# Building a Nanobody Interface on a Bordetella DUF3168 Protein: A Worked Example

The target was a DUF3168 domain-containing protein from Bordetella; the sequence used may be one domain of it.

Target sequence: MNQWEVQVAIYQRLTTDAPVVSLVGTRVYDDVPQNTVFPYIVIGEASAVEWSQDCGLGADTDVVIHVWDRPSQAGGPQGRKRTKQILQAVYESLHRYNLPIDDTYCVDLQATFQETFLDPDGITRHGVIRFRLLTTYS

The binder was a nanobody, a single antibody domain that usually meets its target through three variable loops, CDR1, CDR2 and CDR3. Residues are numbered sequentially along each chain, not by an antibody scheme.

Starting nanobody: QVQLVESGGGLVQAGGSLRLSCVVSGSISSNTAMGWYRQAPGKQRELVAAINNDGSTSYVDSVKGRFTISKDNAKKTVYLQMNSLKPEDTADYFCNLVEFGSFGGDVWGQGTQVTVSS

Co-folded model of the target and the binder:
């Protein structure tokens, strides 16, 4: 199961899809740098379960994507609107997209869950969207 | 260890053109995205254009059709060709590199000032 290649494929898609880039720019990470400017996206760890059929092996992979946002000096918080806009852009970028991954076929990629939260600090907005990715080896 | 050095900014009349360059020093992996951002006084830094390692590009609507991002992998240089410049394009322009899976994978240049006079 090629969990890292799944995260890399998602990274490459999100950093080239104009609706996503217009909201977060290049700020798509696996490990967030210090002093990162809001908003940004974090591609969480992938977890996979082996999946087999008559003709071969594949994977059923769960990936969590996080959106972080905070009021800026140039403007105050607008509730969770921008967080939800970024979640919608990620949804449309990935939901049922045929994600190119080396040496595997993307059978299906579906959003399974999304939610927004306000962090305990009262100012940081956190969005979560989960995807299920079914793949097979050729 | 990765450093970015911008050049090519300056003063230009409205309707004019400039080409910004961003030279990358150090080693980078294939899992990178690079971009140009700009920051006008009193405003947040905003994306202008992005390019990933496969050459795919993206632009914000305000510059689409006027600006072109490109790269030369042999020279490790990313360019921003800016045509039909407007006074509202006046800003500090910053080159950015994000490397997925690397410690501290968010690198910025020092910036280059672009001023567009009316």
């Amino acid at each position: 199961m090629n969990q890292w290649e799944v995260q890399v494929a998602i990274y490459q898609r999100l950093t080239t899809d104009a609706p996503v880039v217009s909201l977060v720019g290049t700020r798509v990470y696996d490990d967030v740098p210090q002093n990162t400017v809001f908003p940004y996206i974090v591609i969480g760890e992938a977890s996979a379960v082996e999946w087999s059929q008559d003709c071969g092996l594949g994977a059923d992979t769960d990936v969590v994507i996080h959106v972080w946002d905070r009021p800026s000096q140039a403007g105050g918080p607008q509730g969770r609107k921008r967080t939800k806009q970024i979640l919608q852009a990620v949804y449309e970028s990935l939901h049922r997209y045929n994600l190119p991954i080396d040496d595997t076929y993307c059978v299906d990629l579906q959003a399974t869950f999304q939610e927004t939260f306000l962090d305990p600090d009262g100012i940081t907005r956190h969005g979560v969207i989960r995807f299920r990715l079914l793949t097979t080896y050729s | 260890q990765v450093q970015l050095v911008e050049s090519g900014g300056g003063l230009v009349q409205a309707g004019g053109s400039l080409r910004l360059s961003c030279v990358v020093s150090g080693s980078i992996s294939s899992n990178t995205a690079m971009g140009w951002y700009r920051q006008a006084p009193g405003k947040q830094r905003e994306l202008v254009a992005a390019i990933n390692n496969d050459g795919s590009t993206s632009y914000v609507d305000s510059v689409k059709g006027r600006f072109t991002i490109s790269k030369d992998n042999a020279k490790k240089t990313v360019y921003l060709q800016m045509n039909s410049l407007k006074p509202e394009d006046t800003a500090d322009y910053f080159c950015n590199l994000v490397e997925f899976g690397s410690f501290g994978g968010d690198v910025w240049g020092q910036g280059t000032q672009v001023t567009v006079s009316s």

The structures here are computer models, and every effect on binding comes from a computed judgment of the interface, not from a laboratory measurement.

The starting design had no reliable placement on the target. Its loops offered plenty of polar and aromatic side chains, but the model did not settle on where they sat, so no starting contact can be described with confidence. Each variant below was built on the template, meaning the best design up to that point, and was compared with it.

## 1. G101N

The first mutation replaced Gly101, in CDR3, with asparagine. The variant was predicted to bind worse than the starting design, which remained the template.

Glycine has no side chain, whereas asparagine brings a polar amide that can form hydrogen bonds. Neither version settled into a reliable pose, so there is no trustworthy contact at position 101 to compare. The cause of the predicted loss stays open.

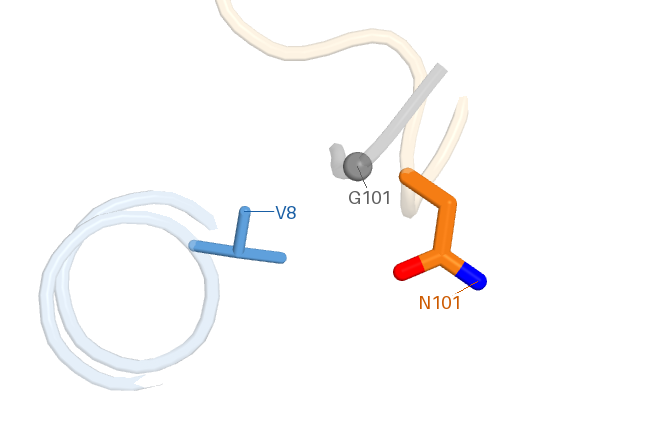
Close-up of G101N near target residue Val8, with the old side chain in gray, the new one in orange and the target's residues in blue; the old binder is laid onto the new pose. Here and below, any dashes link polar atoms that lie close in one sampled model; the discussion ignores those that don't recur across predictions.

## 2. D106F

This variant changed Asp106, near the end of CDR3, to phenylalanine. Predicted affinity was lower, and the starting design was kept as the template.

The mutation exchanged a small, negatively charged side chain for a large, nonpolar aromatic one. Once again the model gave no dependable pose before or after, so the contacts cannot explain the result. All that can be said is that a bulky ring was not a good computed substitute for the acid here.

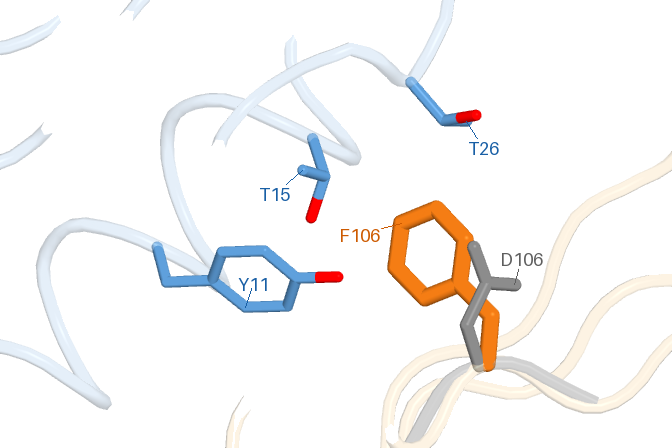
Close-up of D106F with target residues Tyr11, Thr15 and Thr26, the old binder laid onto the new pose.

## 3. V98N/G104E

Two CDR3 mutations were made together: Val98 became asparagine and Gly104 became glutamate. The pair was predicted to be beneficial, and this variant became the new template.

The starting design had offered no reliable contacts at either position. In the variant, Asn98 formed hydrogen bonds to the target's Tyr11, through both its backbone and its side chain. Glu104 made only slight contact with the target's Pro33. Valine's side chain cannot hydrogen-bond, so the polar asparagine probably suited Tyr11 better. Still, the mutations came as a pair, and their separate shares of the predicted gain are unknown.

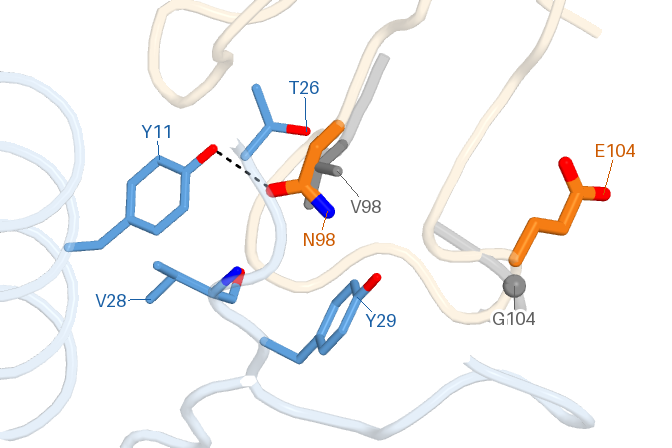
Close-up of V98N/G104E with target residues Tyr11, Thr26, Val28 and Tyr29.

## 4. N98Y/F103T

Here Asn98 was changed to tyrosine and Phe103, also in CDR3, to threonine. The double variant was predicted to bind worse, so the template still carried Asn98 and Phe103.

In the template, Asn98 held its hydrogen bonds to the target's Tyr11, while Phe103 lightly touched the target's Asp31. With both mutations in place, the model no longer gave a dependable pose, and neither new residue had a contact that could be trusted. Tyrosine is much bulkier than asparagine and may not have fitted the same space, but threonine arrived at the same time, so the loss cannot be pinned on either one.

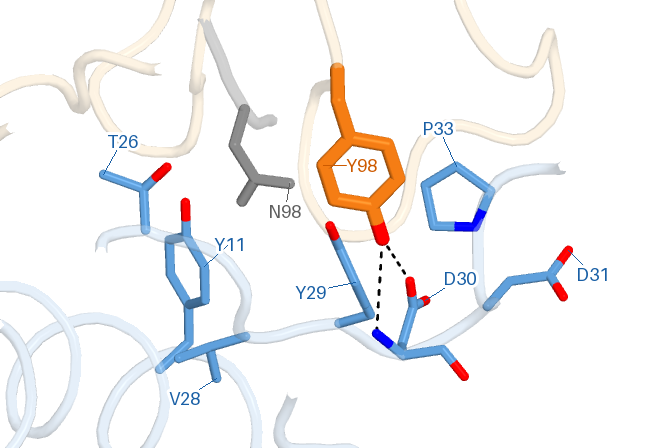
Close-up of N98Y with target residues Tyr11, Thr26, Val28, Tyr29, Asp30, Asp31 and Pro33.

## 5. T32Y

Attention moved to CDR1, where Thr32 was replaced by tyrosine. Predicted affinity rose, and T32Y was carried forward into the template.

Thr32 had only grazed the target's Tyr11. Tyr32 touched both Tyr11 and its helix neighbor Gln12, though still lightly. Elsewhere, Asn52 of the binder lost a hydrogen bond to the target's Thr15, so the predicted gain came despite a lost polar contact. The larger aromatic side chain probably offered more surface to Tyr11, although such light contacts account for the improvement only in part.

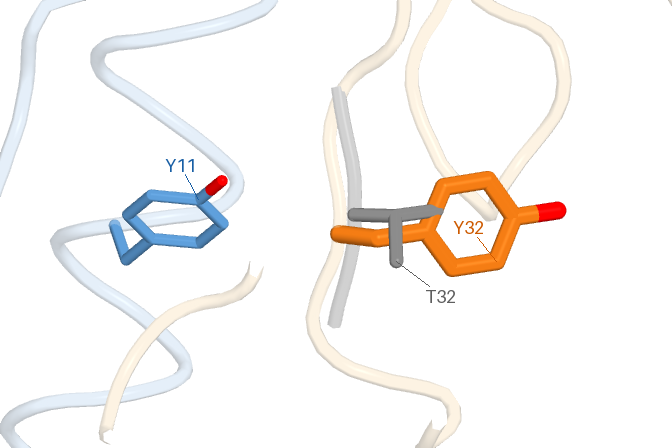
Close-up of T32Y with target residue Tyr11.

## 6. F103L

This variant returned to Phe103 in CDR3, now changing it to leucine. The mutation was predicted to be neutral, and the template kept its phenylalanine.

Phe103 lay against the target's Asp31, and Leu103 made a weaker contact with the same residue. Asp31 is charged, so it probably gains little from either nonpolar side chain, which would fit the absence of a predicted change.

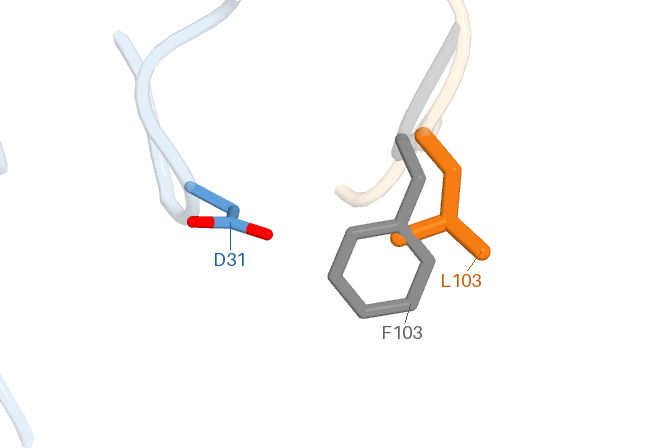
Close-up of F103L with target residue Asp31.

## 7. D106S

Asp106 was examined again, this time as serine. The mutation was predicted to be strongly deleterious, and Asp106 stayed in the template.

By now the pose was clear enough to show what the aspartate did: it hydrogen-bonded to the target's Tyr29 and packed against it. Ser106 kept only slight contact with Tyr29 and with Pro33. The neighboring loop residue Asn98 also shifted its contacts, losing a hydrogen bond to Tyr11 while packing against Tyr29. Serine is shorter than aspartate and carries no charge, so it was probably a poor replacement partner for Tyr29.

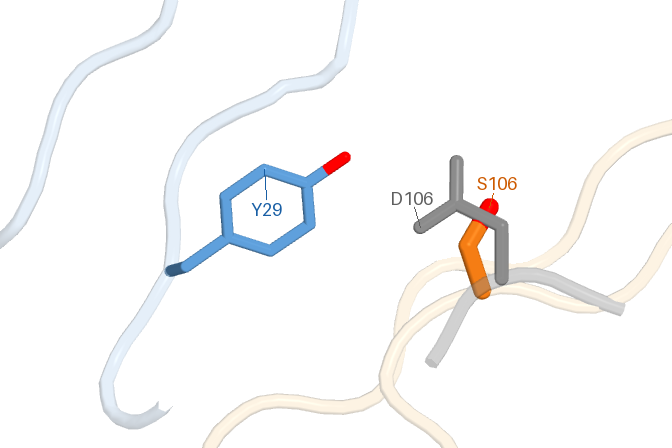
Close-up of D106S with target residue Tyr29.

## 8. G101K/G105L

Two CDR3 glycines were replaced at once, Gly101 by lysine and Gly105 by leucine. This variant was predicted to bind worse, and both glycines were retained in the template.

Gly101 had lightly touched the target's Trp4 and Asp30, and Gly105 had lightly touched Pro33. Lys101 packed against Trp4, but no contact with the acidic Asp30 remained, and Leu105 found no lasting contact with the target. Meanwhile, the binder's Asn98 moved its packing from Tyr11 to Tyr29. The added contact with Trp4 did not bring a predicted gain, and these contacts do not show which mutation was responsible.

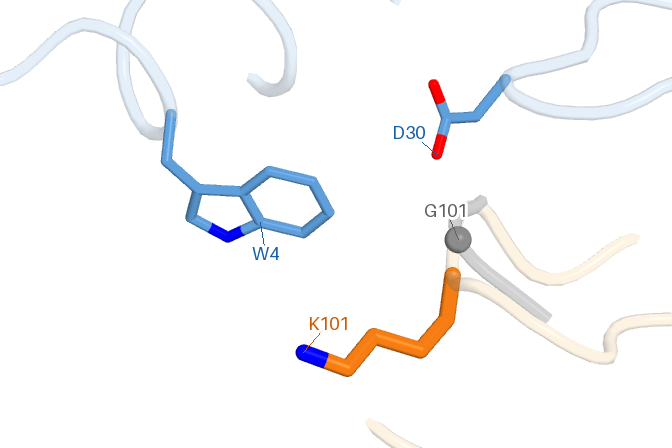
Close-up of G101K with target residues Trp4 and Asp30.

## 9. D54L

In CDR2, Asp54 was replaced by leucine. Predicted affinity was much higher, and the variant became the new template.

Asp54 had done little more than brush the target's Thr16. Leu54 instead packed against Gln12. Nearby, Asn31 gained a hydrogen bond to Gln12, and Asn52 gained both a hydrogen bond and packing with Thr15. In exchange, Asn52 no longer packed on Thr16, nor Asn98 on Tyr11. Removing a charge that had no strong partner, and putting a larger nonpolar side chain in its place, probably favored closer packing on this part of the helix.

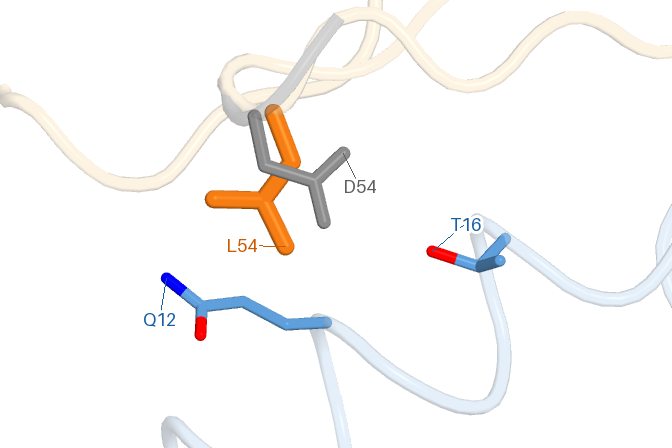
Close-up of D54L with target residues Gln12 and Thr16.

## 10. S56G

Ser56, also in CDR2, was changed to glycine. The predicted effect was neutral, and the template kept the serine.

Ser56 hydrogen-bonded to the target's Thr16 and packed against it, whereas Gly56 made only slight contact there. Asn52 also lost its packing on Thr15 and its hydrogen bond to Thr16. On paper this looks costly, yet predicted binding held steady. The contacts alone do not explain why; they do warn against assuming that every modeled hydrogen bond matters equally.

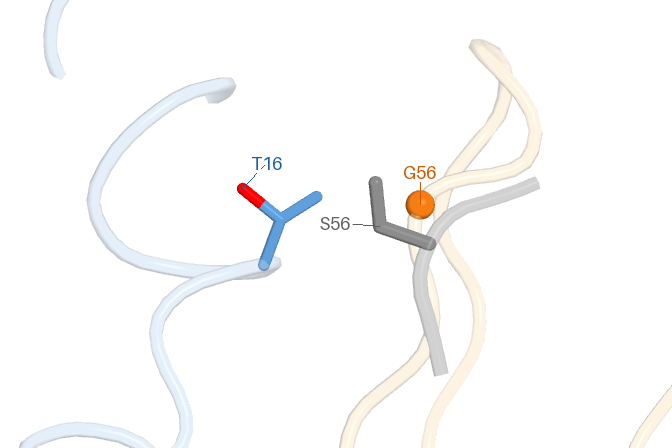
Close-up of S56G with target residue Thr16.

## 11. Y32M

The CDR1 residue Tyr32 was replaced by methionine. The variant was predicted to bind far worse, leaving Tyr32 in the template.

Tyr32 lightly touched the target's Tyr11, and Met32 lightly touched both Tyr11 and Gln12, so the direct contacts hardly differed. The larger changes lay nearby: Asn31 lost its hydrogen bond to Gln12, and Asn52 lost those to Thr15 and Thr16, gaining only packing on Thr16. Methionine is nonpolar and sizable but not aromatic, which suggests that bulk alone could not replace the tyrosine.

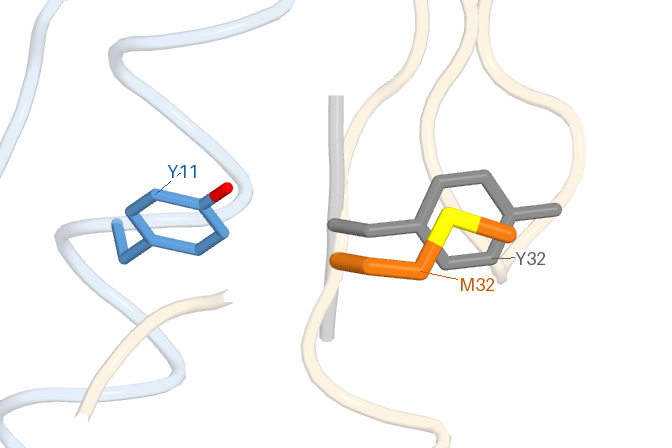
Close-up of Y32M with target residue Tyr11.

## 12. N52T

This mutation exchanged Asn52 in CDR2 for threonine. Predicted affinity fell, and Asn52 remained in the template.

The asparagine side chain hydrogen-bonded to the backbone of the target's Gln12 and to Thr15 and Thr16, and it packed on Thr15. Thr52 kept only packing, against Thr16. Around it, Asn31 lost its hydrogen bond to Gln12, Asn98 lost one to the backbone of Val28, and Ser58 traded packing on Ala18 for packing on Thr16. Threonine is polar but lacks asparagine's amide, so it was probably less able to serve several polar partners at once.

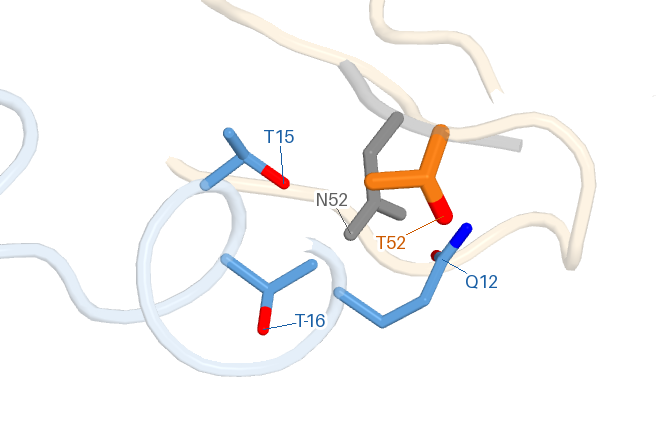
Close-up of N52T with target residues Gln12, Thr15 and Thr16.

## 13. N31T/N53S

Asn31 in CDR1 became threonine while Asn53 in CDR2 became serine. Together the mutations were predicted to be neutral, and the template was unchanged.

Asn31 packed on the target's Val8 and hydrogen-bonded to Gln12. Thr31 gave up that hydrogen bond but packed on both Val8 and Tyr11. At position 53, asparagine and serine alike made only slight contact with Gln12. The extra packing on Tyr11 may have offset the lost hydrogen bond.

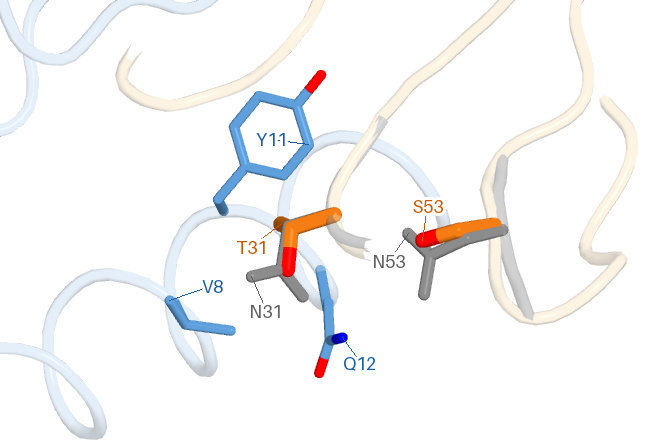
Close-up of N31T/N53S with target residues Val8, Tyr11 and Gln12.

## 14. Y32S/F100V

This variant combined Tyr32 to serine in CDR1 with Phe100 to valine in CDR3. It was predicted to bind far worse, and the template retained both aromatic residues.

Tyr32 had only a light contact with Tyr11, but Phe100 was buried among the target's Trp4, Gln7, Val8, Tyr11, Tyr29, Asp30 and Ile43. After the double change, no reliable pose remained. Both replacements were smaller and lacked an aromatic ring, a likely source of trouble, but the design does not separate one loss from the other.

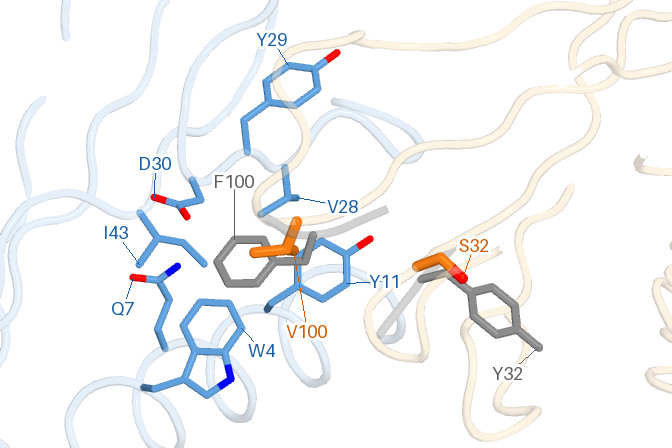
Close-up of Y32S/F100V with target residues Trp4, Gln7, Tyr11, Val28, Tyr29, Asp30 and Ile43.

## 15. N31T

Asn31 was changed to threonine alone, without a partner mutation. Predicted affinity was essentially unchanged, and Asn31 stayed in the template.

As in the earlier pair, Thr31 lost the hydrogen bond to the target's Gln12 while packing on Val8 and Tyr11. The single mutation thus showed that threonine was tolerated here in its own right, again perhaps because packing made up for the lost polar contact.

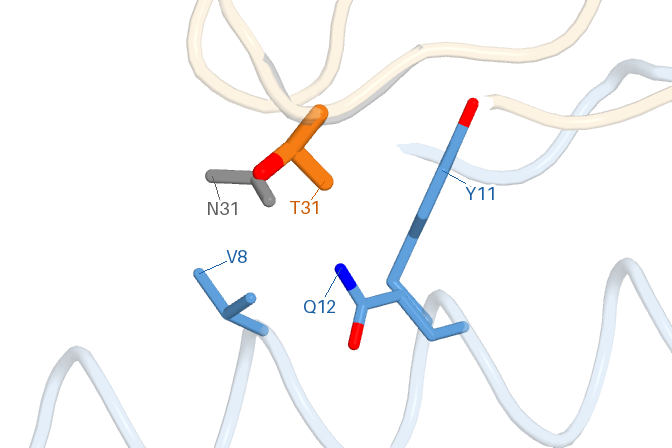
Close-up of N31T with target residues Val8, Tyr11 and Gln12.

## 16. N31D/M34N

The last variant changed two CDR1 residues, Asn31 to aspartate and Met34 to asparagine. The pair was predicted to be neutral, and the template was not replaced.

Asp31 of the binder still packed on Val8 but lost the hydrogen bond to Gln12. At position 34, either residue only lightly touched the target's Thr26. Asn52 lost its hydrogen bonds to Thr15 and Thr16 and its packing on Thr15, while both Asn52 and Ser58 gained packing on Thr16. These shifts do not clearly explain the steady prediction, and a small effect of one mutation could hide behind the other.

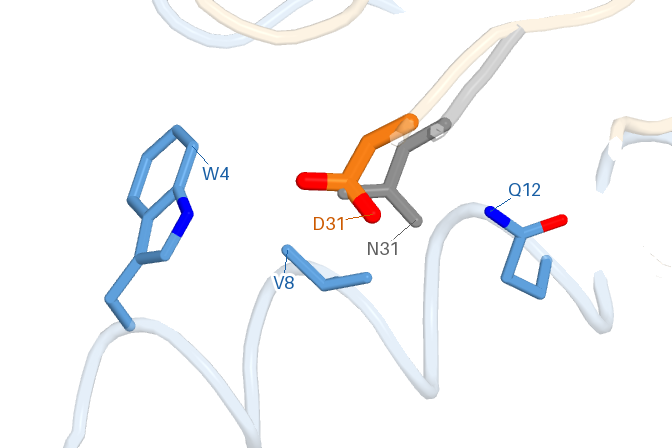
Close-up of N31D with target residues Trp4, Val8 and Gln12.

## The final design

The best design was the variant from the ninth trial, which carries V98N, G104E, T32Y and D54L. Its predicted affinity was much higher than that of the starting design, and its modeled pose was confident.

Final nanobody: QVQLVESGGGLVQAGGSLRLSCVVSGSISSNYAMGWYRQAPGKQRELVAAINNLGSTSYVDSVKGRFTISKDNAKKTVYLQMNSLKPEDTADYFCNLNEFGSFEGDVWGQGTQVTVSS

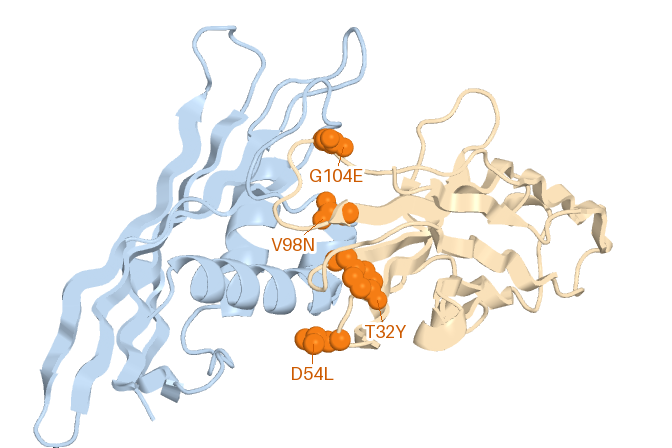
The whole final complex, with the target in pale blue, the binder in pale orange and the side chains that differ from the start shown as orange spheres.

## What this target wants from a binder

The predictions favor a binder that lays CDR1 and CDR2 along the target's helix around Tyr11 to Thr16 and uses CDR3 to reach Tyr29 and the neighboring loop. In CDR3, position 106 calls for aspartate: both phenylalanine and serine were predicted to be worse. Asparagine at 98 suits the polar surroundings of Tyr11, Thr26 and Val28, though it was only ever tested alongside other mutations. Phe100 fills a largely nonpolar and aromatic pocket, and a large aromatic residue looks sensible there, but its one test was also a paired one.

In CDR1, position 32 favors tyrosine over threonine and methionine. In CDR2, position 54 favors leucine over aspartate, and position 52 favors asparagine over threonine. Positions 31, 56 and 103 appear more forgiving of the single changes tried, even where a modeled contact was lost.

The predictions advise against an unpartnered charge at position 54, against losing the acid at 106, and against replacing Gly101 without good reason, since asparagine was unfavorable there and lysine was too when paired with G105L. The broader lesson is to match side chains to their surroundings and to test mutations singly where possible, because a longer list of contacts did not always mean stronger predicted binding.